The binder covers a mostly helical surface of holo-[acyl-carrier-protein] synthase, where aromatic and aliphatic side chains lie among several positively charged ones.

Target sequence: MAIYGIGTDIVQVSRVAAVMQRTNGRFAEKVLGPDELRVYHARHARSQARGLAFLATRFSVKEAFSKAIGLGMRWPMTWRALQTLNEPSGRPTCVASGELADWLAERGITSRVTLSDERDYAVSFVIAETPDTAD

The starting design is a 93-residue minibinder that meets this surface mainly through its third and fourth helices.

Starting sequence: DEALRRFKKGFINLIKKYYKLLKKVIGATEENWKAAKKHIDATFGHGRPTSMDIFVLFMQAMAILLEGKKVTEEAKELVDAALDELFELQESR

Modelled complex:
């Protein structure tokens, strides 16, 4: 595997909270894909802080992923097209949908992700990889 | 650099569009529009804003336009529509 690109992002959870408050929760609906939104609601039901931390990490990964693939937040990269979901082990994985998934498949791009949150910050790191070029 | 200038122009046009609508429904003032525009210009003048910076700036600009006015349900609907356009602007193709 060769490195196609890398991306990182850091976001303040309190800034995410402020945007959520001012948008009456619509920010999460516009940012999170359907599976992520389901997890967000489950976490938020346990505590507002857990929901906001989850949202902040997934917002951060979407940014980091957009940088890793070299597009930024431009078509076919959209907020909802890229989800980060946990495997049963707890390991996060990026799952693309729609035109983004097609775009990645055409280029043989796969990804690895790590993310964390502590206090008021969420951070993420994404590596986009491709198969080695044949001689 | 050119992409940043085009985005800034689109962002200002979006806020201006909704200022005009808010003027009609709640009497948003030209003074507040000028204050919002000044704040937008200052933010972009400090370098390339992050995506979160843009969402925060949007909410700050809307708050400035609403200052001193009763926030009716119609005004809330306009802010919500503006948010939808912001997502489209950021994701545009």
């Amino acid at each position: 595997m060769a490195i196609y690109g890398i991306g990182t992002d850091i976001v303040q959870v309190s800034r995410v909270a402020a945007v959520m408050q001012r948008t009456n929760g619509r920010f999460a609906e516009k940012v999170l894909g359907p599976d992520e939104l389901r997890v967000y609601h489950a976490r938020h039901a346990r505590s507002q802080a857990r929901g906001l931390a989850f949202l902040a990490t997934r917002f951060s990964v979407k940014e980091a992923f957009s940088k890793a693939i070299g597009l930024g937040m431009r078509w076919p990269m959209t907020w909802r097209a890229l989800q980060t979901l946990n495997e049963p082990s707890g390991r996060p994985t990026c799952v693309a949908s729609g035109e983004l998934a097609d775009w990645l498949a055409e280029r043989g791009i796969t990804s690895r992700v790590t993310l964390s949150d502590e206090r008021d910050y969420a951070v993420s790191f994404v590596i986009a990889e491709t198969p080695d070029t044949a001689d | 650099d050119e992409a940043l200038r085009r985005f800034k122009k689109g962002f200002i046009n979006l806020i201006k569009k909704y200022y005009k609508l808010l003027k009609k429904v709640i009497g948003a003032t030209e003074e507040n529009w000028k204050a919002a525009k000044k704040h937008i210009d200052a933010t972009f003048g400090h370098g390339r804003p992050t995506s979160m910076d843009i969402f925060v700036l949007f909410m700050q600009a809307m708050a400035i336009l609403l200052e001193g006015k009763k926030v009716t349900e119609e005004a809330k609907e306009l802010v919500d529509a503006a948010l939808d356009e912001l997502f489209e602007l950021q994701e545009s193709r």

Every structure and every effect on binding described here comes from computational prediction, and none is measured. Each mutant alters the best binder so far, called the incumbent, and is compared with it.

## Gln90 to Arg

Gln90, on helix 4 of the binder, only grazes the target's Met73 and Trp79. Its mutation to Arg is computed to be strongly unfavorable. No reliable complex is predicted, perhaps because a long cationic side chain suits this largely nonpolar spot poorly.

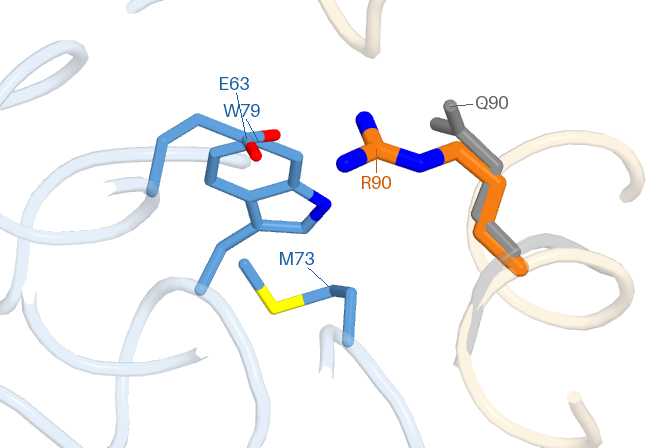
Gln90 to Arg, overlaid on the incumbent's pose, with the old side chain gray, the new one orange and target Glu63, Met73 and Trp79 blue. Each close-up shows one of several predicted models, with close polar atoms joined by dashes; some don't hold up in repeat predictions, and the text doesn't count them.

## Asp80 to Glu

Asp80, on binder helix 4, lies against target Arg26 and forms a salt bridge with it. With Glu, the modelled interaction gets weaker, and the binder's placement becomes uncertain. Since the charge is preserved, side-chain length probably matters.

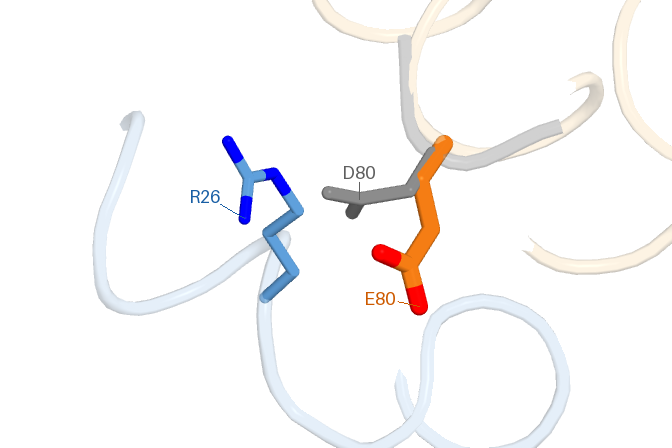
Asp80 to Glu, beside target Arg26.

## Phe55 to Gln

From helix 3, the binder's Phe55 nestles among target Val19, Phe27, Phe59 and Trp79. Gln here is computed to be unfavorable and yields no dependable pose. A polar amide is presumably a poor substitute for a ring in this hydrophobic cluster.

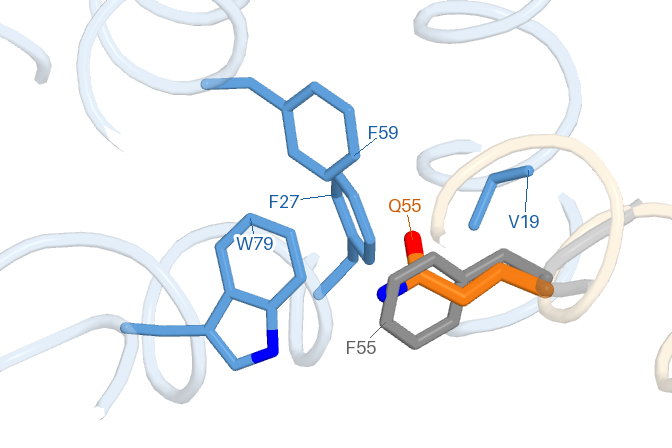
Phe55 to Gln, superimposed among target Val19, Phe27, Phe59 and Trp79.

## Met52 to Ser

Met52, also on binder helix 3, contacts target Val11, Arg15, Val16, Phe27 and Phe59. The modelled interaction gets much weaker with Ser. The mutant cannot be placed confidently, and its small polar side chain probably leaves this surface uncovered.

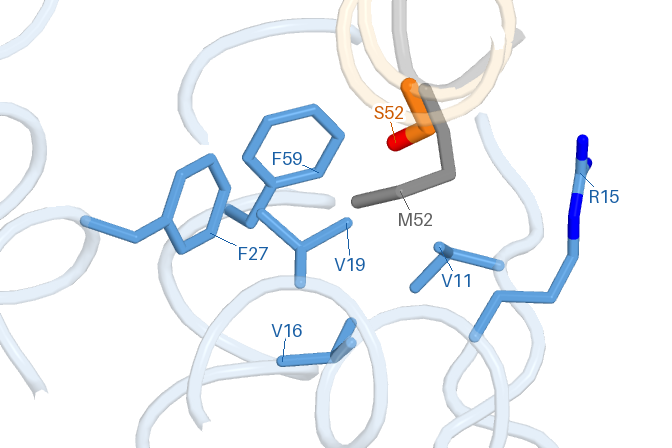
Met52 to Ser, overlaid near target Val11, Arg15, Val16, Val19, Phe27 and Phe59.

## Asp84 to Ser

On helix 4, the binder's Asp84 forms salt bridges with target Arg26 and Lys30. Mutation to Ser is computed to be unfavorable, leaving the complex ill defined. Loss of the negative charge is the likely cause.

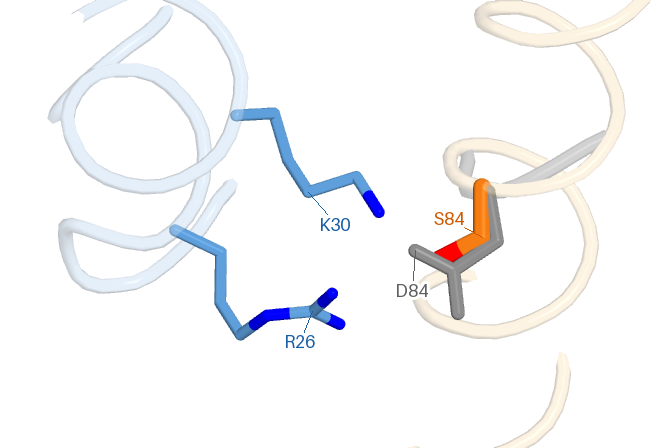
Asp84 to Ser, superimposed beside target Arg26 and Lys30.

## Met52 to Leu

Leu replaces binder Met52, which lies against target Val11, Arg15, Val16, Phe27 and Phe59. The modelled interaction gets far weaker, and no trustworthy pose emerges. Hydrophobicity alone seems insufficient, as branched Leu may not fit where flexible Met does.

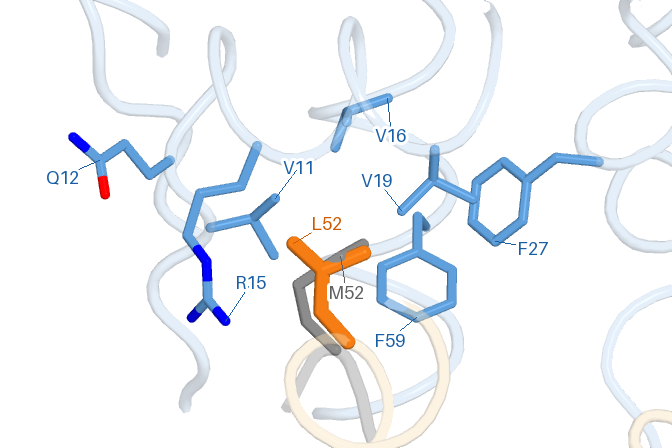
Met52 to Leu, with target Val11, Gln12, Arg15, Val16, Val19, Phe27 and Phe59.

## Phe87 to Val

Phe87, on binder helix 4, sits against target Phe27, Lys30, Val31 and Trp79. Its mutation to Val is computed to be highly unfavorable, and the binder's position is left in doubt. Val is also hydrophobic, but is probably too short to fill the space that the ring occupies.

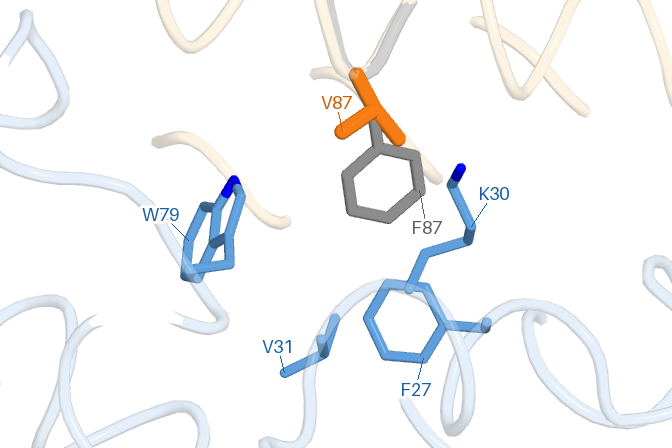
Phe87 to Val, superimposed among target Phe27, Lys30, Val31 and Trp79.

## Ser51 to Lys

Ser51, on binder helix 3, hydrogen-bonds to target Glu63 and rests against it and Trp79. Lys is computed to be unfavorable, with an uncertain binding geometry. Although Lys could in principle pair with a glutamate, it may be too long for this space.

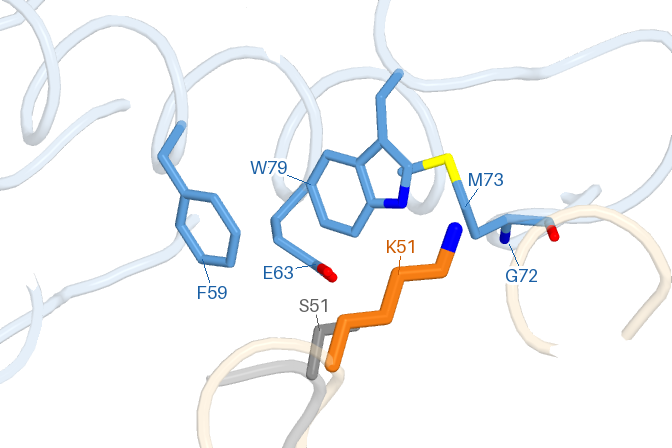
Ser51 to Lys, overlaid near target Phe59, Glu63, Gly72, Met73 and Trp79.

## Glu91 to Ile

Glu91, on binder helix 4, lies against target Thr78 and Trp79 and hydrogen-bonds to the latter's backbone. With Ile, the modelled interaction gets weaker. The new contacts are unresolved, but an Ile side chain cannot make that bond, which may explain the loss.

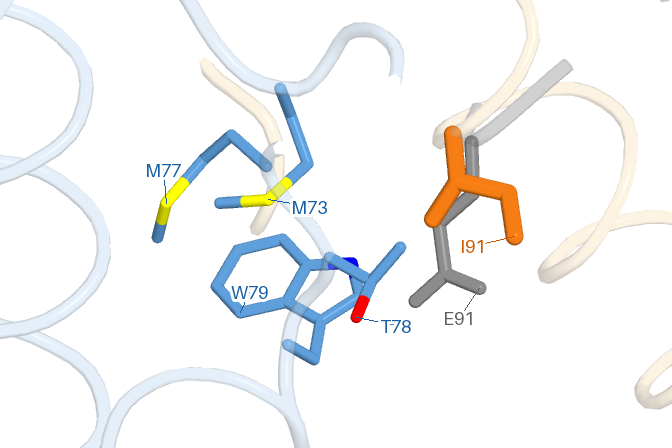
Glu91 to Ile, superimposed beside target Met73, Met77, Thr78 and Trp79.

## Asp84 to Asn

Asn keeps the shape of binder Asp84 but lacks the charge that pairs with target Arg26 and Lys30. The mutation is computed to be unfavorable and gives no settled pose. Together with the Ser mutant, this suggests that polarity cannot replace charge here.

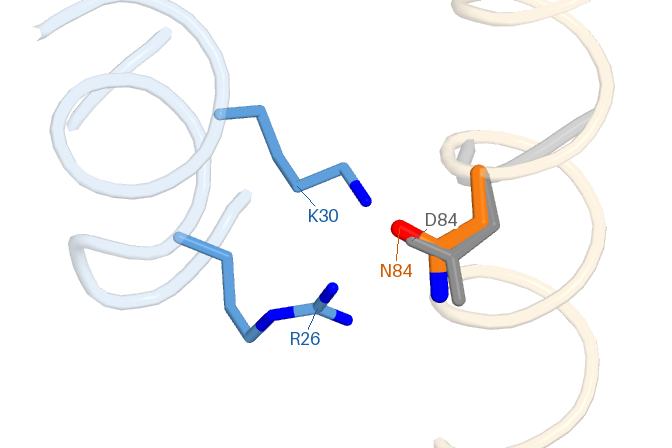
Asp84 to Asn, overlaid beside target Arg26 and Lys30.

## Met52 to Val

Binder Met52, which reaches target Val11, Arg15, Val16, Phe27 and Phe59, now becomes Val. The modelled interaction gets weaker, though less so than with Ser or Leu. With the placement again doubtful, contacts cannot explain that order, but all three replacements lack Met's long, unbranched chain.

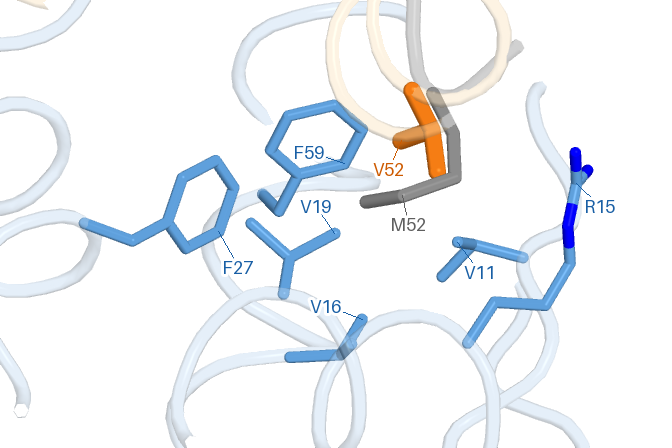
Met52 to Val, superimposed near target Val11, Arg15, Val16, Val19, Phe27 and Phe59.

## Glu91 to Met

Met takes the place of binder Glu91, which contacts target Thr78 and Trp79. This is computed to be unfavorable, and the complex is poorly determined. As with Ile, nonpolar bulk apparently cannot compensate for the hydrogen bond to the target's backbone.

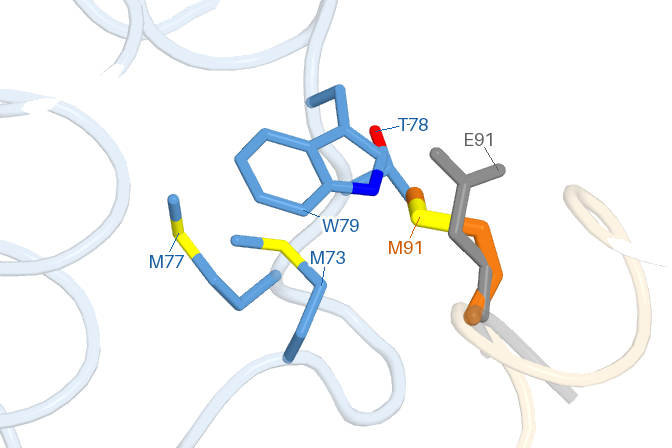
Glu91 to Met, overlaid beside target Met73, Met77, Thr78 and Trp79.

## Asp80 to Tyr

Binder Asp80, the salt-bridge partner of target Arg26, becomes Tyr. The modelled interaction gets weaker, with no reliable arrangement of the chains. Considered alongside Glu, this points to a preference for a short acidic side chain. The starting design remains the incumbent.

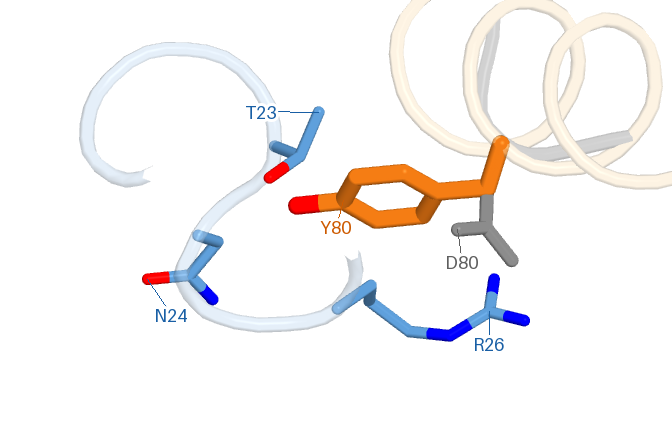
Asp80 to Tyr, superimposed near target Thr23, Asn24 and Arg26.

## Met59 to Gly

Met59, on binder helix 3, presses against target Arg22 and Thr23. Removing its side chain by mutation to Gly is computed to be strongly favorable, and this mutant becomes the incumbent.

Gly59 only brushes target Arg22, but contacts shift elsewhere. Binder Phe58 now meets target Thr23, binder Leu83 meets target Arg26, and binder Asp80 gains a salt bridge to target Lys30, while binder Met52 loses contact with target Phe27. The bulky Met59 may have kept the helices from settling against the target, a cost that would outweigh the low helix propensity of Gly.

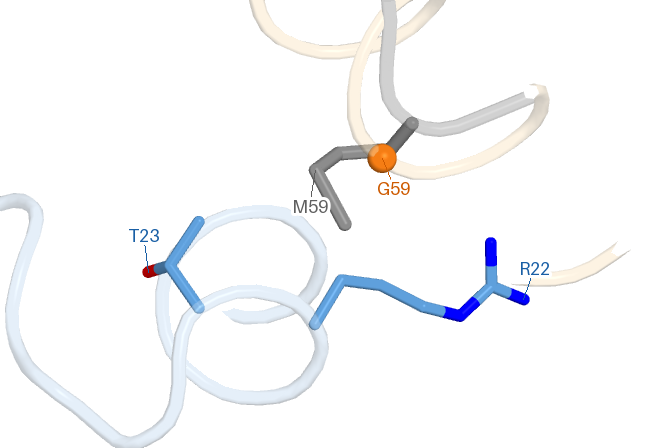
Met59 to Gly, beside target Arg22 and Thr23.

## Gln60 to Glu

The neighboring binder residue, Gln60, makes only marginal contact with target Arg22. With Glu the modelled interaction gets stronger, and the mutation is carried forward alongside Gly59. The contact remains marginal, so the gain may reflect longer-range attraction to this positively charged surface.

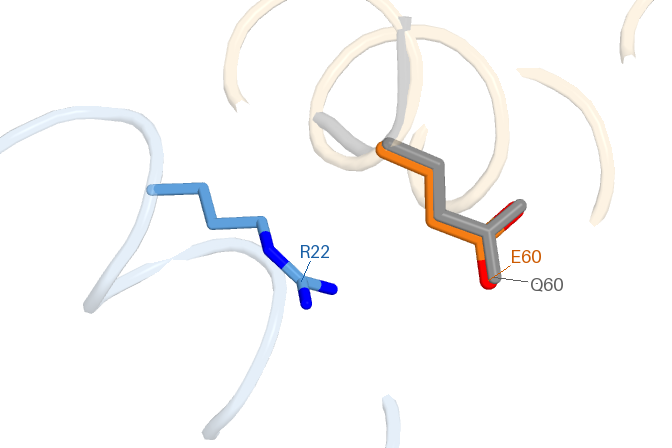
Gln60 to Glu, beside target Arg22.

## His46 to Lys

His46, on binder helix 2, has no consistent contact with the target. Mutation to Lys leaves the modelled interaction essentially unchanged, and the incumbent stands. Lys finds no steady partner either, which probably explains the indifference.

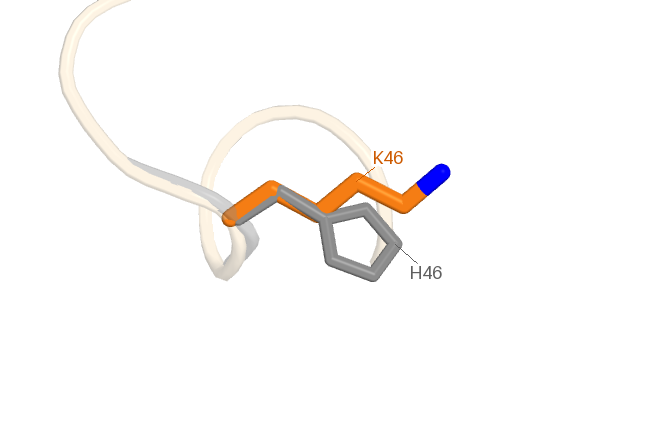
His46 to Lys, with no target residue close enough to draw.

## Gln90 to Ile

Binder Gln90, in light contact with target Met73 and Trp79, becomes Ile. The mutation is computed to be roughly neutral and is not retained. Ile90 rests on target Met73, and binder Arg93 gains contact with target Arg74, with no clear predicted benefit. The site appears to tolerate a nonpolar side chain better than Arg, although the two are tested on different incumbents.

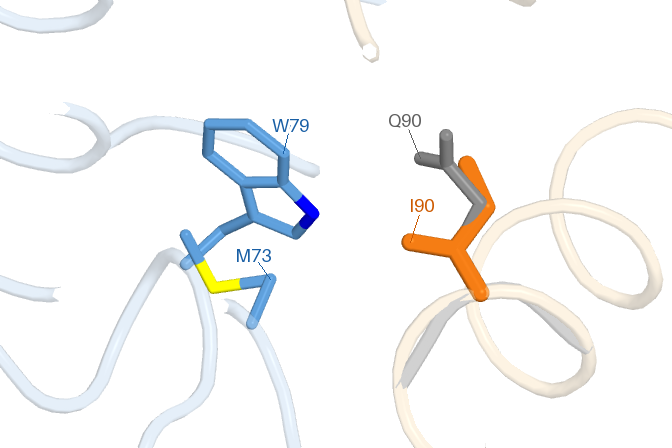
Gln90 to Ile, beside target Met73 and Trp79.

## Ala81 to Glu

Ala81, on binder helix 4, makes no lasting contact with the target. With Glu the modelled interaction stays about the same, so Ala is kept. The new side chain also lacks a steady partner, suggesting that added negative charge helps only where it is suitably placed.

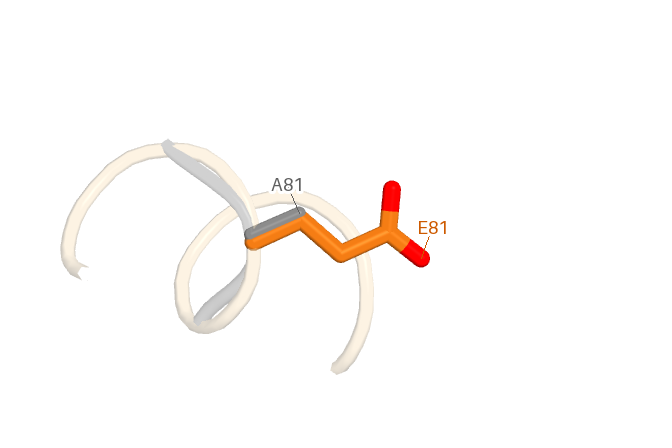
Ala81 to Glu, with no target residue near enough to show.

## The preferred interface

The best design overall carries Met59 to Gly and Gln60 to Glu. Its modelled interaction is much stronger than that of the starting design, and its interface is confidently predicted.

Final sequence: DEALRRFKKGFINLIKKYYKLLKKVIGATEENWKAAKKHIDATFGHGRPTSMDIFVLFGEAMAILLEGKKVTEEAKELVDAALDELFELQESR

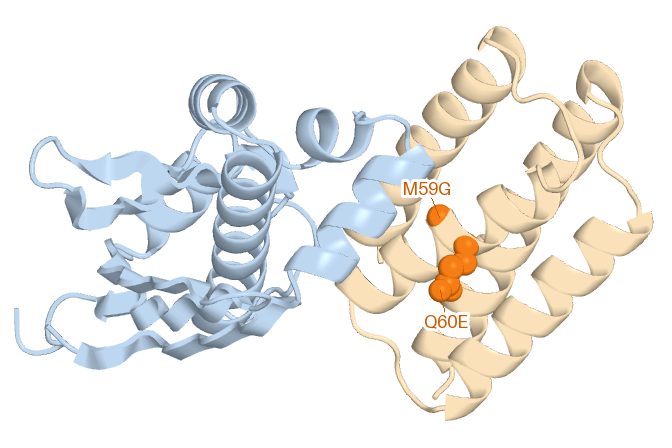
The final complex, with the target pale blue, the binder pale orange and the mutated positions as orange spheres.

The predictions favor a hydrophobic center built on the binder's flexible Met52 and aromatic Phe55 and Phe87, which together cover target Phe27, Phe59 and Trp79. Around it, they favor the short acidic side chains of binder Asp80 and Asp84 facing target Arg26 and Lys30, and hydrogen bonds from binder Ser51 to target Glu63 and from binder Glu91 to the backbone of target Trp79. Near target Arg22, they prefer Gly to Met at binder position 59 and Glu to Gln at 60.

The binder changes they disfavor are shorter or branched side chains at 52, loss of either ring at 55 or 87, larger residues at 80, neutral ones at 84, nonpolar ones at 91, and long cationic ones at 51 or 90.